Biochemist: The target is a DUF465 domain-containing protein from Campylobacterota: MANISQQDIQDIRALAQADRAFAQTVKKERELTKKINDAESGLSNLDADTVEALIEERKEMRREIRTKLQESRA

The starting minibinder is: SIEETKERIERVRKRIEQTRKVLETGDSSAFEPPFAKSDQFKKAMEQAKKESEEAAKRLHRSQLERALKFHEKMLKVLERKLKELEAAA

Co-folded model of the target and the binder:
């Protein structure tokens, strides 16, 4: 998620403490980001087709996180 | 989306260009000789430091070469994806 504010970070942390399913979504997004960054930096051997699938999965996780944030602020 | 894929292609092209530029400029240095002093312990420590720095440079160059190859493959994946999205539009 580009341009995450400090308030966004605090809200995500609080929501993850209160909602285990949301915590798993946040954890998955972080794991995917590490795998993607490692491949782009030459630190892993994942092929480009696999990494493209991970990028798409991360987009879905980020969409779920944004939706939950928006619901929590409505 | 088509626009998101076009933006990713442009970023990958920039990463390729930047990585190639670093590989062209960042792999060698001319070192002055060690001090002419007779302190054998100091000389040994300085040589060990030099050798460690050279090893780190070679590892970093290898990592950059792998990153470059990955970005070149990703560009092909994204160009294929863009073609498919445009054909479906």
């Amino acid at each position: 998620m580009a341009n995450i504010s400090q308030q966004d970070i605090q809200d995500i942390r609080a929501l993850a403490q209160a909602d285990r399913a949301f915590a798993q979504t946040v954890k998955k997004e972080r794991e995917l980001t590490k795998k993607i960054n490692d491949a782009e930096s030459g630190l892993s051997n994942l092929d480009a087709d696999t990494v493209e699938a991970l990028i798409e999965e991360r987009k879905e996780m980020r969409r779920e996180i944004r939706t939950k944030l928006q619901e929590s602020r409505a | 989306s088509i626009e998101e894929t076009k933006e990713r292609i442009e970023r990958v092209r920039k990463r390729i260009e930047q990585t190639r530029k670093v590989l062209e400029t960042g792999d060698s240095s001319a070192f002055e000789p060690p001090f002419a002093k007779s302190d054998q312990f100091k000389k040994a420590m300085e040589q060990a430091k030099k050798e460690s720095e050279e090893a780190a440079k070679r590892l970093h160059r290898s990592q950059l070469e792998r990153a470059l190859k990955f970005h070149e493959k990703m560009l092909k994946v994204l160009e294929r994806k863009l073609k498919e999205l445009e054909a479906a539009a």

All structures and binding effects here are computed, and only experiments could confirm them.

Is the variant with F70M, K73R and V77E, all in binder helix 3, predicted to bind better?

Structural biologist: No, predicted far worse, so the starting design remains the reference. There, F70 rests against the target's A39, E40, A48 and V51, V77 against its A48, D49 and E52, and K73 grazes its A48. The variant cannot be placed reliably. Losing the ring or adding acid beside acid could each hurt.

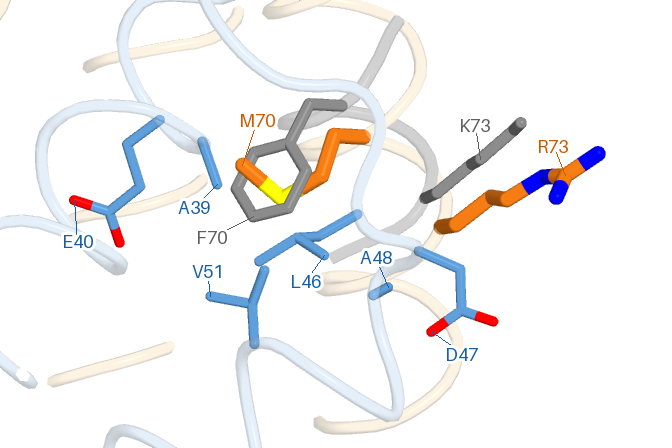
F70M and K73R near the target's A39, E40, A48 and V51, with old side chains gray, new ones orange and target residues blue. In every panel, a dashed line is a polar contact in that particular model; some don't hold up in repeat predictions, and the text doesn't count them.

Biochemist: By your estimate, do V22I, A67M and K73R strengthen, weaken or preserve binding?

Structural biologist: They strengthen it, by this estimate, giving a new reference. Binder position 22, in helix 1, stays off the interface, 67 still meets the target's S41, and 73 still grazes its A48. Binder R15 even loses its salt bridge to target E40. Methionine may cover S41 better, but no single mutation can take the credit.

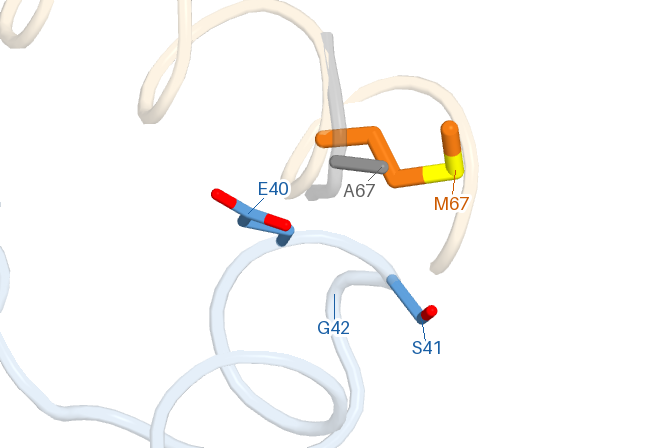
A67M beside the target's E40, S41 and G42.

Biochemist: Up, down or flat: predicted binding after R8K in helix 1?

Structural biologist: Down, so we keep arginine. It pairs with the target's E52 and lies against its I55. Lysine bridges to both E52 and E56 but leaves I55, suggesting that arginine's packing matters alongside its charge.

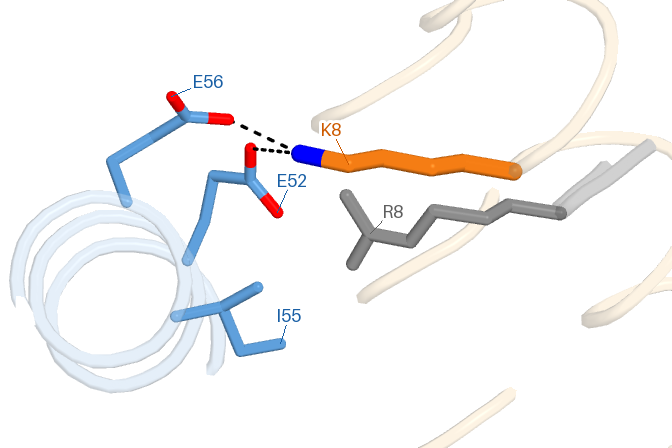
R8K with the target's E52, I55 and E56.

Biochemist: Is F41Y, in helix 2, predicted to make a better binder?

Structural biologist: Yes, predicted better, and it becomes the reference. Phenylalanine has no lasting target contact, while tyrosine brushes the target's L43. Binder F35 now packs there too, and Q63 replaces R66 in hydrogen bonding to the target's G42 backbone. The benefit may be indirect, through a better fit around that loop.

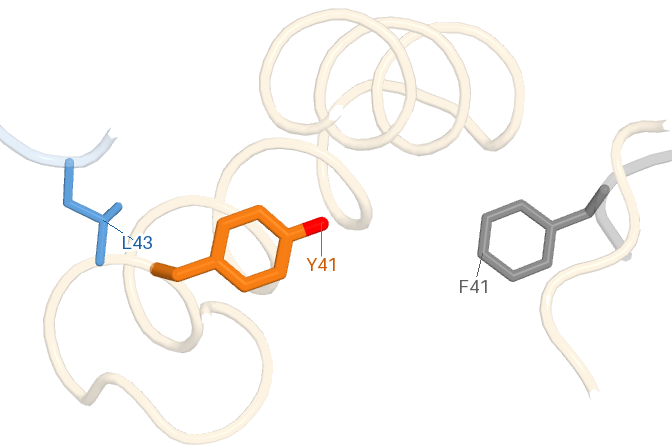
F41Y near the target's L43, with the old binder overlaid on the new pose.

Biochemist: What is your estimate for R8I, Q63E and K81R together?

Structural biologist: Much weaker predicted binding, with no dependable pose, so the reference stands. In it, binder R8 pairs with target E52, K81 with target E52 and E56, and Q63, in helix 3, hydrogen bonds to the target's S41 and G42 backbone. Isoleucine has no charge, and glutamate cannot donate hydrogen bonds as glutamine does. Either might contribute.

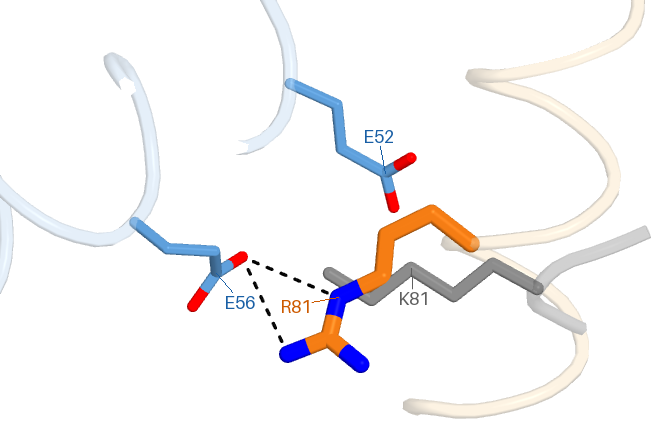
K81R facing the target's E52 and E56.

Biochemist: Does predicted binding go up, down or stay flat with Q40F, M67L and K81Y?

Structural biologist: Far down, and none is kept. Leucine still meets the target's S41, but binder position 40, in helix 2, leaves the target's L43, and Q63 loses its bond to S41. Tyrosine only skims the target's E52 and E56, so the lost salt bridges are a plausible cause among several.

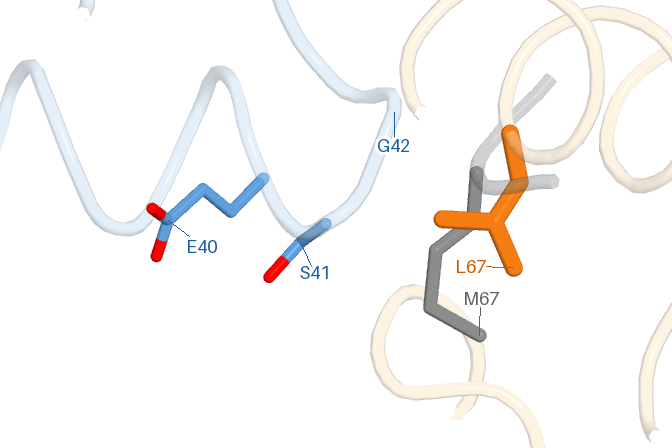
M67L beside the target's E40, S41 and G42.

Biochemist: Is Y41L predicted to be the better binder?

Structural biologist: No, predicted far worse, so tyrosine stays. Binder positions 41 and 35 both leave the target's L43, and Q63 loses its bond to target G42, though R66 and H71 regain backbone hydrogen bonds. Tyrosine may support the arrangement around L43 better than either phenylalanine or leucine.

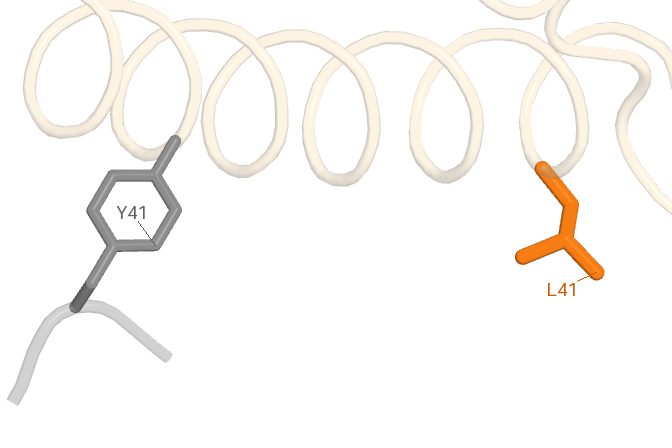
Y41L, with the old binder overlaid on the new pose and no target residue near enough to show.

Biochemist: Would you expect V77H to strengthen, weaken or preserve binding?

Structural biologist: Weaken it, by this estimate, so valine stays. Histidine keeps the target's A48 and D49, even hydrogen bonding to D49, but leaves its E52. Binder R8, F70 and K81 also lose contacts with target I55, A48 and E56, respectively. The larger ring may unsettle its neighbours.

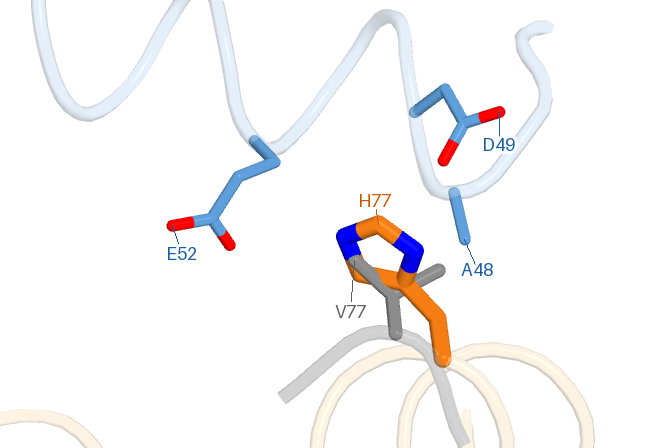
V77H against the target's A48, D49 and E52.

Biochemist: And V77E alone: up, down or flat?

Structural biologist: Far down in the prediction, and it is dropped. Valine's packing gives way to a negative charge close to the target's D49. Repulsion is the likely reason, and it may have contributed in the first round too.

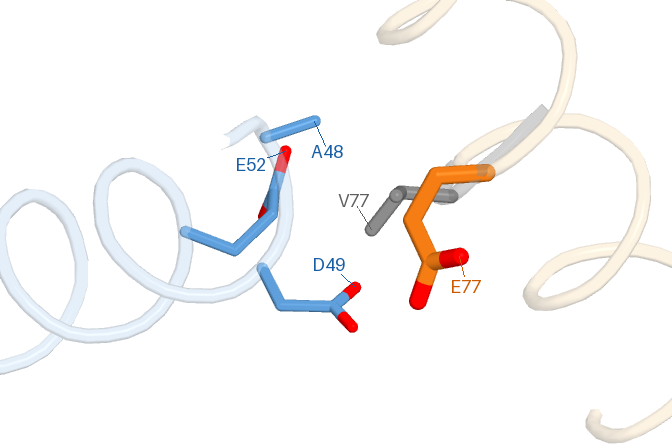
V77E against the target's A48, D49 and E52.

Biochemist: Is the variant with Q63W, F70W and K81Y predicted to bind better?

Structural biologist: No, predicted far worse, and the reference holds. Bulky rings replace the binder's bonding glutamine, its central phenylalanine and the lysine that pairs with target E52 and E56. Without a trustworthy pose, I cannot separate their effects.

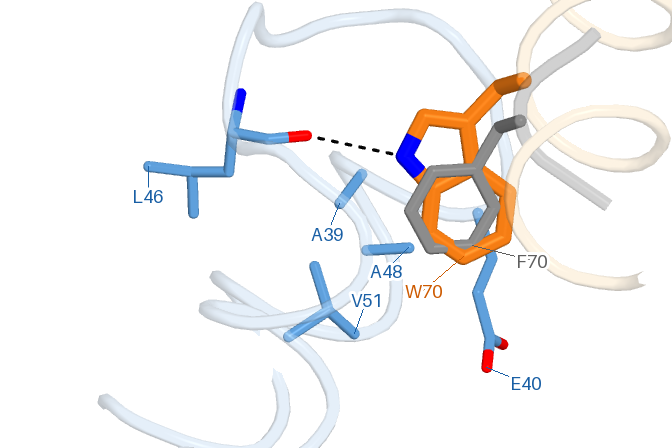
F70W near the target's A39, E40, A48 and V51.

Biochemist: How do you estimate E4I, F35N and L78A affect binding?

Structural biologist: They weaken it greatly, by this estimate, and are discarded. In the reference, E4 in helix 1 pairs with target K59, F35 in a binder loop covers target L43, and L78 in helix 3 grazes target E52. The variant has no convincing pose. Losing the charge pair or nonpolar bulk could be responsible.

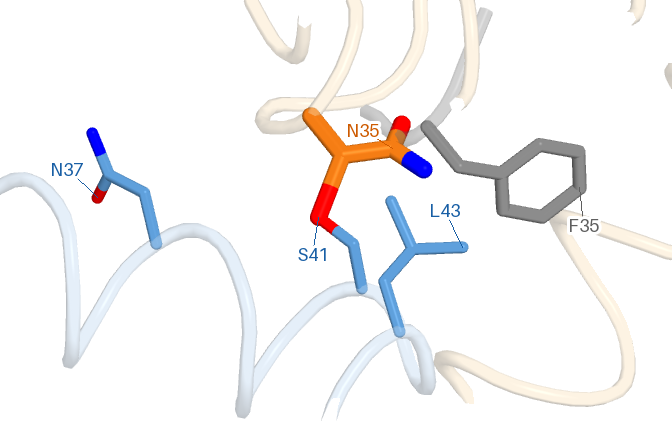
F35N near the target's N37, S41 and L43.

Biochemist: Which way does predicted binding move with F35I, F70K and V77I?

Structural biologist: Far down, again without a reliable pose, so the reference is unchanged. The binder loses the rings that cover the target's L43 and its patch around A39, A48 and V51. Lysine seems ill suited to that largely nonpolar patch, although this round does not isolate it.

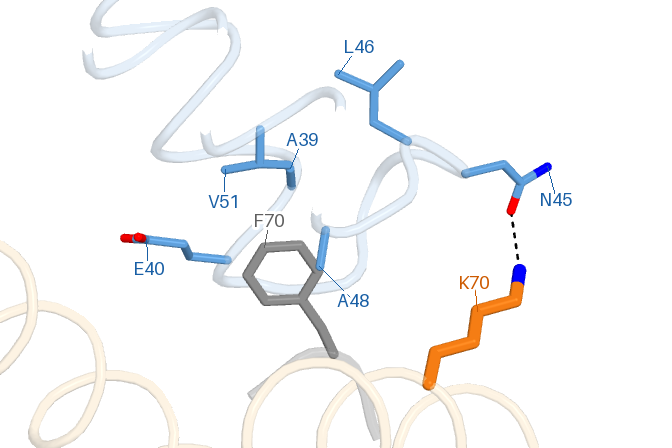
F70K near the target's A39, E40, A48 and V51.

Biochemist: Is M74N, in helix 3, predicted to improve binding?

Structural biologist: No, predicted worse, so methionine stays. It spreads over the target's A48, V51 and E52, whereas asparagine hardly reaches A48. Binder H71 regains a hydrogen bond to target E40, but a short polar side chain probably leaves this surface poorly covered.

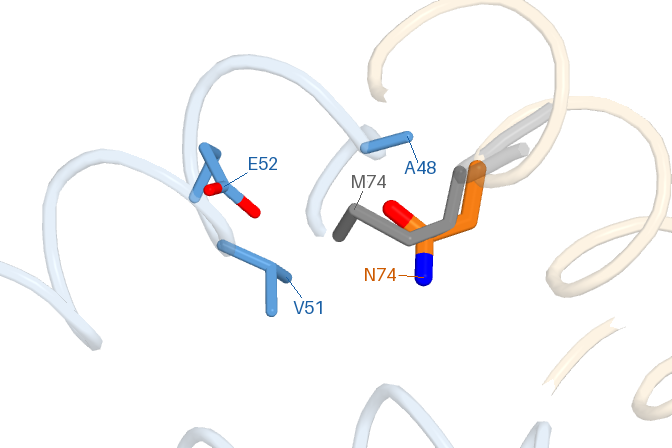
M74N with the target's A48, V51 and E52.

Biochemist: Do Q63L, M67Q and F70W strengthen, weaken or preserve binding?

Structural biologist: They weaken it, by this estimate, and are not kept. Leucine still touches the target's L43 but cannot make Q63's hydrogen bonds, though Q67 supplies one to target S41. Tryptophan loses target A48, and binder F35 leaves L43. New contacts with the target's N37 and D38 apparently fail to compensate.

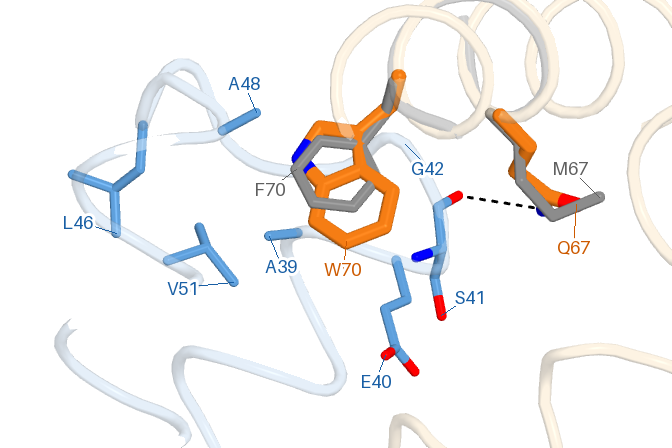
F70W and M67Q near the target's A39, E40, S41, A48 and V51.

Biochemist: Up, down or flat in the prediction: R73H?

Structural biologist: Flat, so the reference keeps arginine. Histidine packs against the target's D47 and A48, where arginine only grazes A48, but binder K81 comes near the like-charged target K59. Extra contact here brings no evident gain.

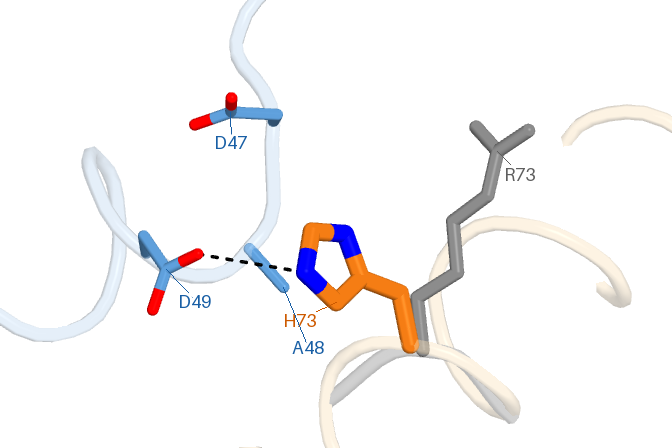
R73H beside the target's D47, A48 and D49.

Biochemist: Is E4D predicted to bind better?

Structural biologist: No, predicted comparable, and glutamate stays. The shorter acid keeps the salt bridge to target K59, although binder R8 and K81 now sit near that positive charge. Either acid seems to serve.

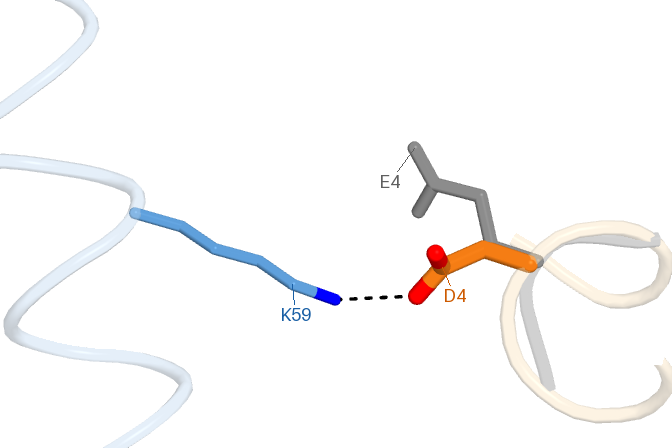
E4D with the target's K59.

Biochemist: What is your estimate for F70Y, H71L and K81R?

Structural biologist: Far weaker predicted binding, so none is adopted. Tyrosine keeps phenylalanine's partners, but leucine loses histidine's contact with target E40, and arginine pairs with target E52 without E56. Binder R8 also leaves target I55, and V77 leaves target D49 and E52. The loosening is widespread and cannot be pinned on one mutation.

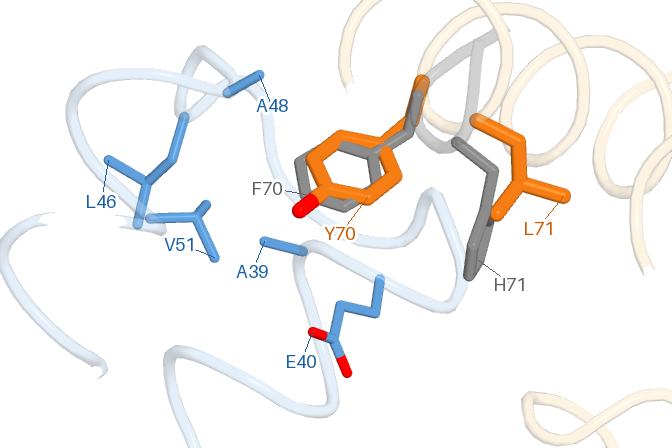
F70Y and H71L near the target's A39, E40, A48 and V51.

Biochemist: Which design comes out best overall?

Structural biologist: The one carrying V22I, F41Y, A67M and K73R. It has a confidently modelled interface and is predicted to bind far better than the start: SIEETKERIERVRKRIEQTRKILETGDSSAFEPPFAKSDQYKKAMEQAKKESEEAAKRLHRSQLERMLKFHERMLKVLERKLKELEAAA

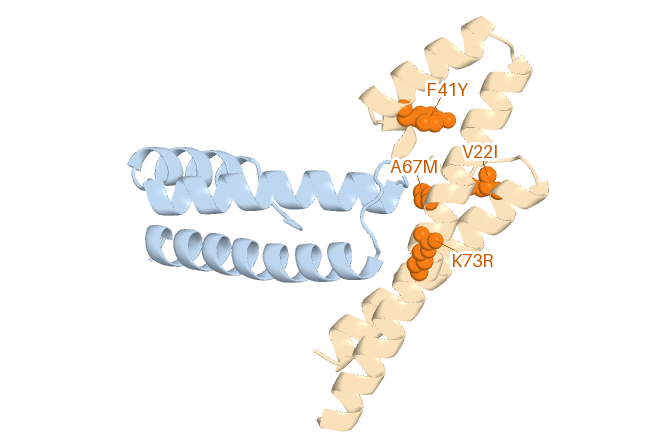
The final complex, with the target pale blue, the binder pale orange and the changed side chains as orange spheres.

Biochemist: What does this target want from a binder?

Structural biologist: The predictions favor a nonpolar stripe on binder helix 3: phenylalanine at 70, methionine at 74 and compact valine at 77, covering the target's surface around A48 and V51. Around the target's S41, G42 and L43, the best design uses the binder's Q63 for backbone hydrogen bonds and F35, Q40 and M67 for packing, apparently supported by Y41.

Complementary charges flank the stripe: binder R8 by target E52 and I55, binder K81 by target E52 and E56, and either acid at binder position 4 opposite target K59. The support for Q63, F70 and K81 is less direct, since they change only in combinations.

The predictions disfavor acid or histidine at binder position 77, a short polar residue at 74, leucine at 41, and trading R8's packing for another salt bridge.